A phenylalanine on one of the target's helices marks our binding site. Beside it lies a largely nonpolar patch of valine, threonine and leucine, and a neighboring helix adds a rim of acidic side chains. The target is an anti-sigma factor from Actinomycetes, or possibly one domain of it.

Here is its sequence: MASIGATSGPSASEEASKADVELRVPADRAYASVLRTTTAGLAARLDFPIDDIEDLRIAVGEACAMVLGEAVAGTDLVCRFYQQPGELTVSVTGTVDGAIEPDEDSFAWQVLTTLATSARADSSDSTFTVSLSMASSVGGP

And here is our starting design, a 70-residue minibinder: SEEERERLYERARYVFEKQAERGLPPSEFERAARLLREYYERVFPEDGDEAEIEELEEFVEHFLERARAQ

The two are predicted to dock like this:
């Protein structure tokens, strides 16, 4: 039994990801509040406790700021939301000029990983994405 | 700017309080404090005001003392 080479299309991770909600806003700090507000609304719809919603709003703000710090001026942010029972995943993607090496030894990353259940950063030659997930604290025991 | 400093302190306080809620060990607070100091120095490189530096150190020490007393 040999390993099977998977035919990977770059669009599989971006286009085959069927986000429940997708927002496109200018890559500008003025629009960060739109991302935070939408995130809070979706978390509330999933019955997240208020403290979890607060954590998630702050974490999304951090992710947005991280992407904005690398984004090419005049481009857009694309924010995608994925809903599962008791879990919300948010990805923020910006357009960049060259691959970005995420700094997981930074205060901003510490904020993300402290507030979110999980977080990751990914980069291609032209995109930089910061993703985070929050599992509701009331969904378990 | 002063607004940026205030926002940083607000963010940092939220993180430290969350770490305390979760009962994390003092080593996690120490790591977060180190990262906060490093970030502060990078973002505010012209910060030569003794009062502002002292404010940062008092802020960090407050949370480290609380973590070690746990």
């Amino acid at each position: 039994m040999a390993s099977i080479g998977a035919t990977s299309g770059p669009s599989a991770s971006e286009e085959a990801s069927k986000a429940d909600v997708e927002l496109r806003v200018p890559a500008d700090r003025a629009y960060a509040s739109v991302l935070r507000t939408t995130t809070a609304g979706l978390a509330a719809r999933l019955d997240f406790p208020i403290d979890d919603i607060e954590d998630l709003r702050i974490a999304v703000g951090e992710a947005c700021a991280m992407v904005l710090g690398e984004a090419v001026a005049g481009t857009d942010l694309v924010c995608r939301f994925y809903q599962q029972p008791g879990e919300l995943t948010v990805s923020v993607t910006g357009t960049v000029d060259g691959a970005i090496e995420p700094d997981e030894d930074s205060f901003a990353w510490q904020v993300l990983t402290t507030l979110a259940t999980s977080a990751r950063a990914d980069s291609s030659d032209s995109t930089f994405t910061v993703s985070l997930s929050m599992a509701s604290s009331v969904g378990g025991p | 700017s002063e607004e940026e400093r205030e926002r940083l302190y607000e963010r940092a306080r939220y993180v430290f309080e969350k770490q305390a809620e979760r009962g994390l060990p003092p080593s996690e607070f120490e790591r977060a404090a180190r990262l906060l100091r490093e970030y502060y120095e990078r973002v505010f490189p012209e910060d030569g005001d003794e009062a502002e530096i002292e404010e940062l150190e008092e802020f960090v020490e407050h949370f480290l003392e609380r973590a070690r007393a746990q």

Nothing here is measured: the structures are predicted, and each outcome is inferred from how the prediction scores the interface.

The binder meets the target with two helices. From the first, V15 rests on the target's V111 and T114, while R11 and K18 form salt bridges with its E62 and D55, respectively. From the second, L35, L36 and Y39 gather around that phenylalanine, F107, joined by L8 of the first helix. Every change is to the binder, and each candidate is built from and compared with the best so far, our working design.

We begin with A12E, which comes out far behind in the prediction. A12, on the first helix, only grazes the target's F107, and with glutamate there the binder cannot be placed reliably. A larger, charged side chain probably sits badly beside the aromatic ring.

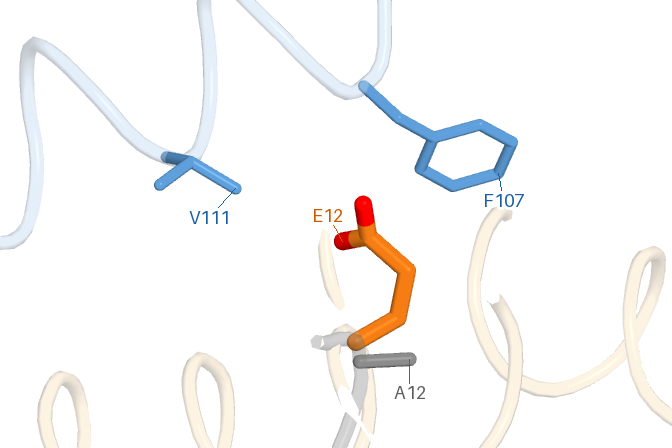
A12E is shown near the target's F107 and V111, with the old side chain gray, the new one orange and target residues blue. In every panel, a dashed line is a polar contact in that particular model; the text follows the consensus of the predictions, so the two can differ.

Next is R11Y/E28K, expected to be a much weaker binder. R11 pairs with the target's E62, while E28, on the second helix, just brushes its Q110. No dependable complex emerges. Losing the salt bridge is a plausible cause, but we cannot separate that from the charge reversal at position 28.

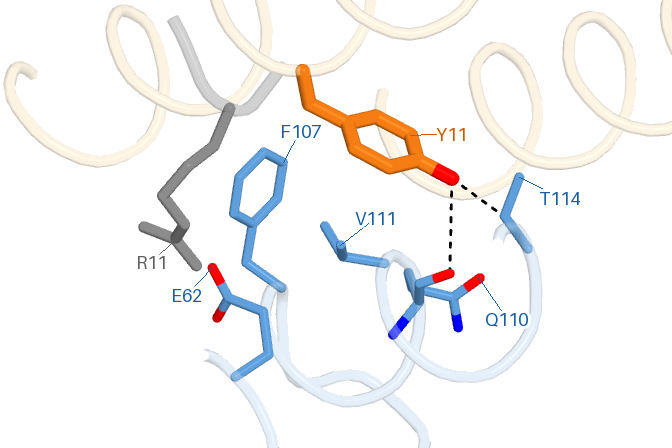
R11Y is shown with target residues including E62, F107 and V111.

With R11K, the modelled interaction gets stronger. Lysine keeps the salt bridge to the target's E62 and also lies against E62 and V111, although the binder's Y39 loses contact with F107. Lysine seems to suit this boundary, offering its charged tip to the acid and its hydrocarbon stem to the valine. This becomes the working design.

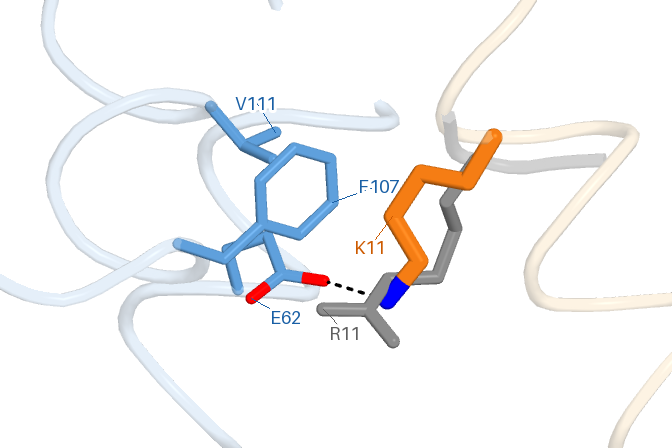
R11K appears beside the target's E62, F107 and V111.

The candidate V15A/K18N is far inferior by the score. In the working design, these first-helix residues together cover the target's V111, T114 and L115, and K18 pairs with D55. The candidate has no trustworthy pose, so we can only infer that shortening both side chains and removing the charge leaves too little to hold this patch.

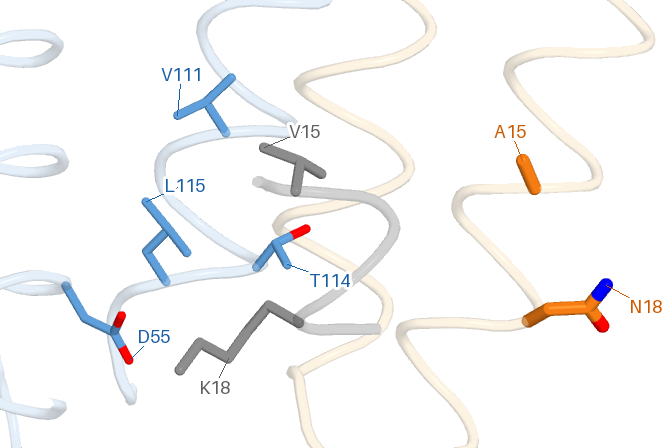
V15A/K18N is laid onto the earlier design's pose, against the target's D55, V111, T114 and L115.

Now take Q19N, which comes out behind in the prediction. Q19, on the first helix, lightly touches the target's Q110 and T114; asparagine, one carbon shorter, skims only T114. Elsewhere, K11 leaves the target's V111, and Y14 and R31 lose their hydrogen bonds to its D55 and E104 backbone, respectively. That suggests a small shift in how the whole binder sits.

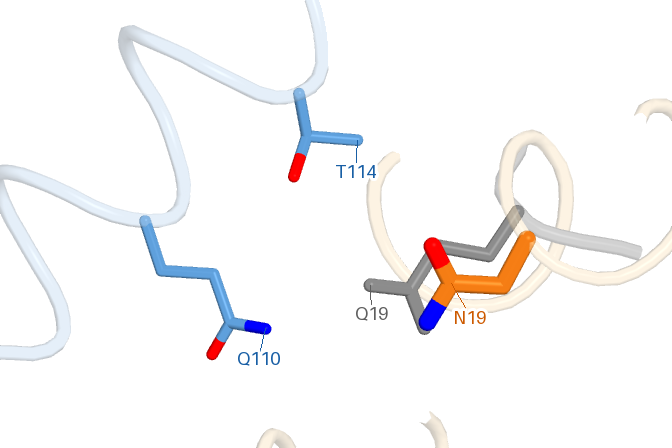
Q19N is shown facing the target's Q110 and T114.

For E28H, the modelled interaction gets weaker. Glutamate and histidine alike make only glancing contact with the target's Q110, so the contacts do not explain the result.

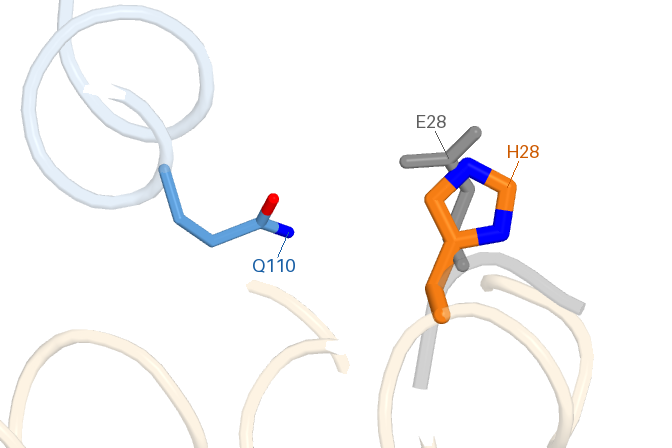
E28H appears next to the target's Q110.

The combination L8F/Y14I/L35F/L36Y falls far behind in the prediction. The leucines it replaces all lie against the target's F107, and Y14 donates a hydrogen bond to D55 that isoleucine cannot make. No reliable arrangement is found. Added aromatic rings may crowd F107, though no single change can be blamed.

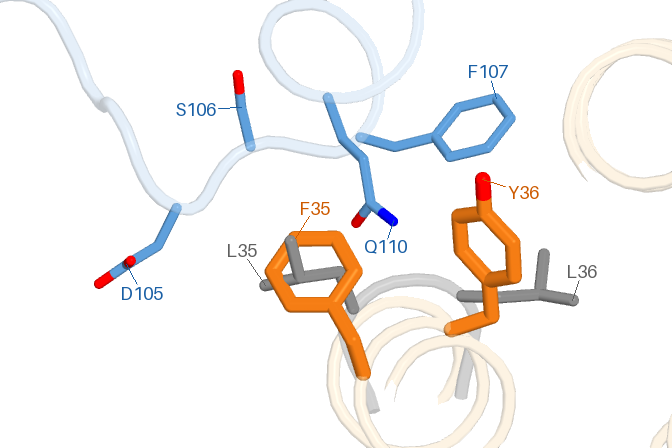
L35F/L36Y is shown with the target's D105, S106, F107 and Q110.

On the second helix, R34S/L35Y is expected to be a weaker binder. Position 34 has no consistent target contact in either the working design or this candidate. Tyrosine at 35 meets the same target residues as leucine: D105, S106, F107 and Q110. But the binder's R31 loses its salt bridge to D105 and its hydrogen bond to the E104 backbone. Perhaps the bulkier ring disturbs the fit along this loop, though the serine could also contribute.

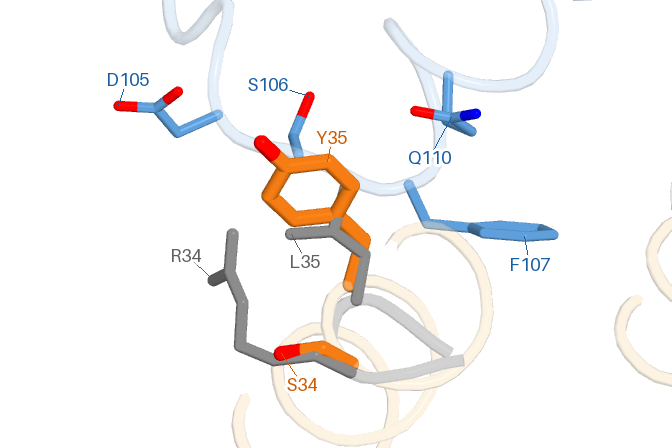
R34S/L35Y appears alongside the target's D105, S106, F107 and Q110.

Back on the first helix, Q19L/R22K comes out ahead in the prediction. Leucine settles against the target's T114, which glutamine only skimmed. Lysine at 22 keeps arginine's hydrogen bond to the T114 backbone but gives up a salt bridge that R22 makes with D55 in the working design. Better nonpolar contact with the threonine may outweigh that loss, although neither change is tested alone. We carry both forward.

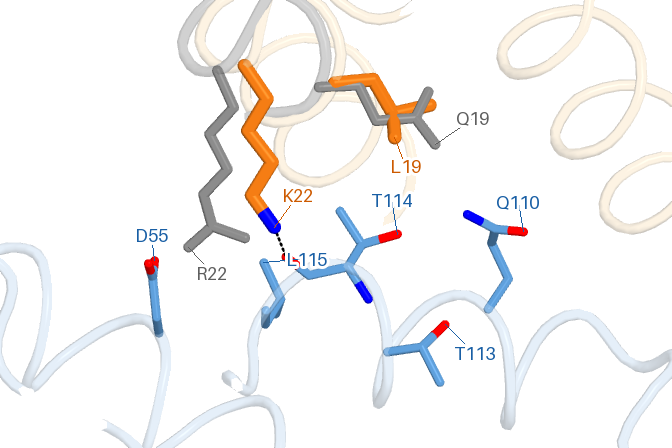
Q19L/R22K is shown with target residues including D55, Q110 and T114.

With Y14L, the candidate is about level by the score. Tyrosine spreads across the target's E54, D55, I58 and L115 and hydrogen-bonds to D55. Leucine scarcely reaches I58 and L115, and the binder's K18 also slips off L115. Apparently the ring contributes less than its contacts suggest. The working design keeps Y14.

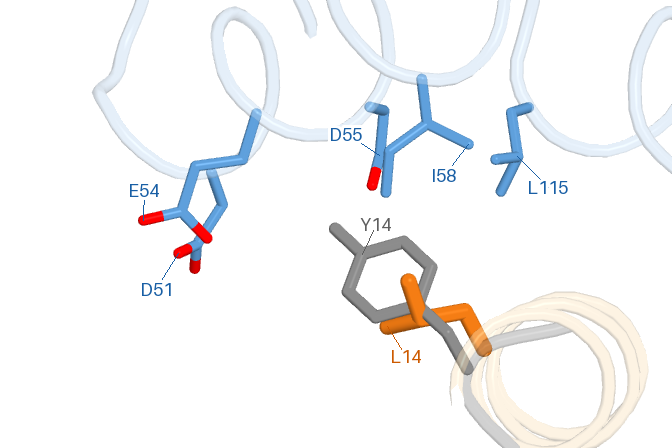
Y14L is shown opposite the target's D51, E54, D55, I58 and L115.

Then comes Y14M/V15N/K22H/L35I, expected to be a far weaker binder. The replaced residues span the site, from Y14 on the acidic rim to L35 beside the target's F107, and the candidate's position is too uncertain to read. A polar asparagine where V15 meets the target's V111 and T114 is one suspect among several.

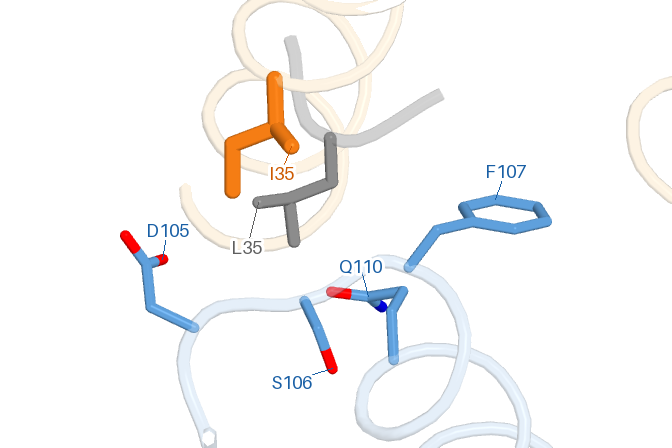
L35I is laid onto the earlier design's pose, near the target's D105, S106, F107 and Q110.

When we look at V15A alone, the modelled interaction gets much weaker. Valine fits against the target's V111 and T114, whereas alanine hardly reaches them. A new contact between the binder's A12 and the target's F107 does not compensate. Here the change is isolated, and the likely lesson is that valine's methyl groups fill a space in the middle of the interface that alanine leaves open.

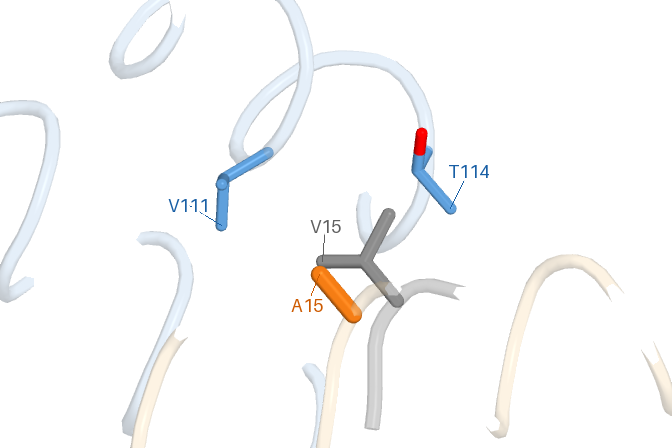
V15A is shown against the target's V111 and T114.

The pair V15A/L35A lands far behind in the prediction. Alanine at 15 again only brushes the target's V111 and T114, while alanine at 35 keeps F107 but lets go of D105 and S106. The binder's K18, A32 and R34 also lose contacts with T114, Q110 and D105, respectively. Since V15A is so costly by itself, we learn little about position 35.

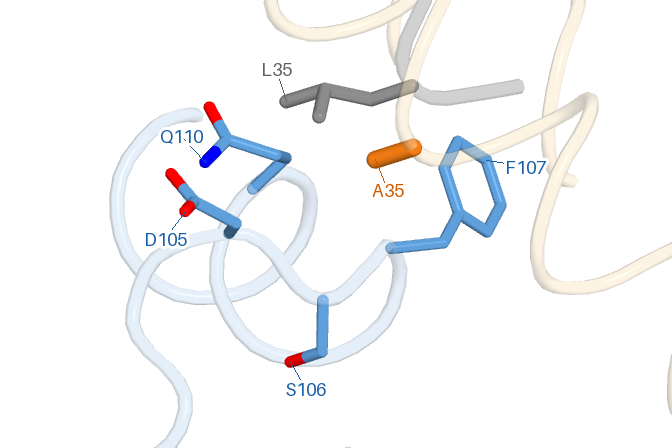
L35A appears with the target's D105, S106, F107 and Q110.

Our next candidate, A12V/V15K, is greatly inferior by the score. A12 sits at the edge of the target's F107 and V15 on its V111 and T114, and with both replaced there is no credible pose. Burying lysine's charge on that patch would probably be costly, and valine at 12 may add crowding.

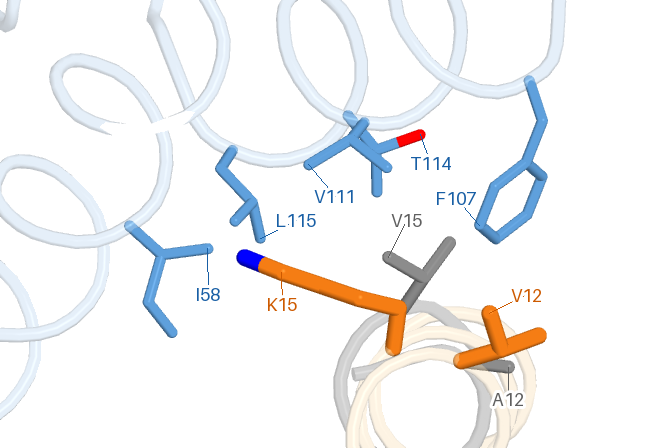
A12V/V15K is laid onto the earlier design's pose, among the target's I58, F107, V111, T114 and L115.

Across both helices, Y14R/A20L/R31N/A32L is expected to be a stronger binder. Arginine at 14 gives up tyrosine's contacts with the target's I58 and L115, stays against E54, forms a salt bridge with D55 and hydrogen-bonds to the D51 backbone. A positive charge is a natural match for this acidic rim. At 32, alanine touches only the target's Q110, while leucine also reaches F107.

Neither residue at 20 makes lasting contact, and N31 drops arginine's links to the target's E104 and D105. Meanwhile the binder's A12, V15 and L35 gain contact with F107, L115 and Q110, respectively, and L19 leaves T114. R14 and L32 are plausible contributors, but the credit belongs to the set, and all of it enters the working design.

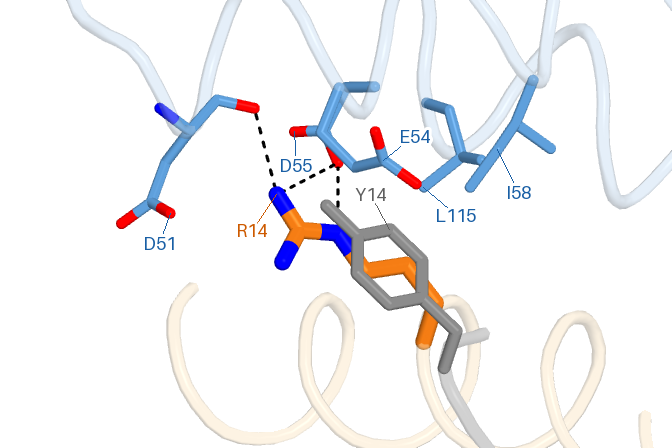
Y14R is shown with the target's D51, E54, D55, I58 and L115.

With A12D/R14Y/L32A/Y39F, the modelled interaction gets far weaker. In the working design, A12, L32 and Y39 all touch the target's F107, and R14 pairs with D55; the candidate cannot be positioned with confidence. Earlier working designs accommodate Y14 and A32, so an acid at 12 is a reasonable suspect, echoing A12E, though it is not isolated here.

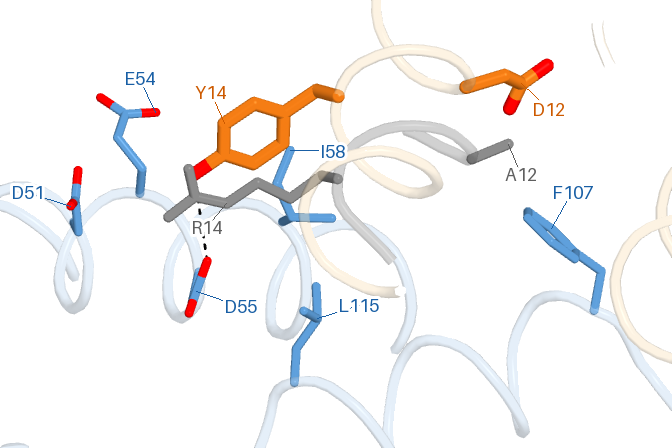
A12D/R14Y appears with target residues including D51, E54, D55 and F107.

On its own, L35A comes out about even in the prediction. Alanine keeps the target's F107 but loses D105, S106 and Q110, and the binder's A12 eases off F107. Other binder residues may compensate: L19 returns to the target's T114, N31 hydrogen-bonds to Q110, and R34 trades its D105 salt bridge for a hydrogen bond to that residue's backbone. This points to V15A as the main problem in V15A/L35A, although the surrounding sequence now differs. We keep L35.

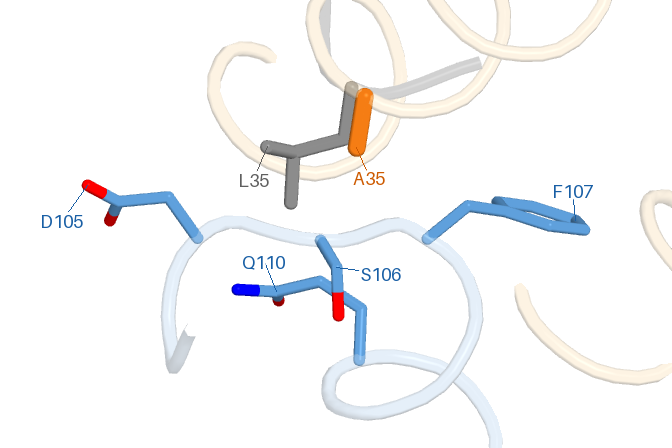
L35A is shown beside the target's D105, S106, F107 and Q110.

The best design overall therefore carries R11K/Y14R/Q19L/A20L/R22K/R31N/A32L. It comes out far ahead of the start in the prediction, with a confidently modelled interface.

Here is its sequence: SEEERERLYEKARRVFEKLLEKGLPPSEFENLARLLREYYERVFPEDGDEAEIEELEEFVEHFLERARAQ

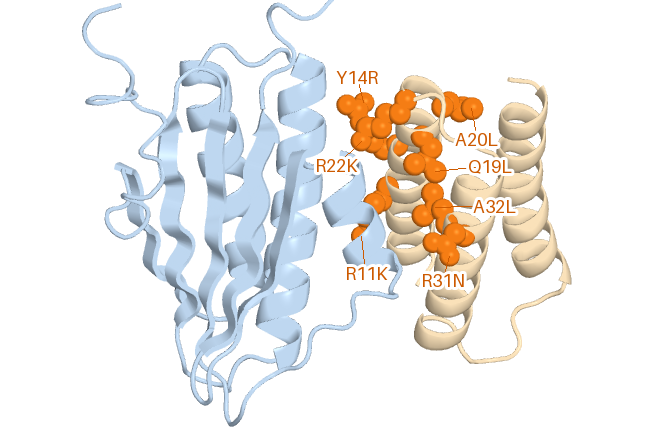
The whole final complex is shown with the target pale blue, the binder pale orange and side chains that differ from the start as orange spheres.

So what does this target want from a binder? The predictions favor a nonpolar center, with valine at binder position 15 against the target's V111, T114 and L115. Around the target's F107, they favor a hydrophobic collar of L8, L32, L35, L36 and Y39, with a small alanine at 12. Along the acidic rim they favor positive side chains: lysine over arginine at 11 for the target's E62, and R14 and K18 for its D55, with K22 reaching the T114 backbone nearby. Positions 14 and 35 allow some freedom, accepting leucine and alanine, respectively, with little predicted effect.

What the predictions most clearly disfavor is shrinking V15 or putting an acid at 12. With less certainty, because those changes come in groups, they also argue against polar or charged residues at 15, removing the positive charge at 11 or 18, and adding aromatic bulk around the target's F107.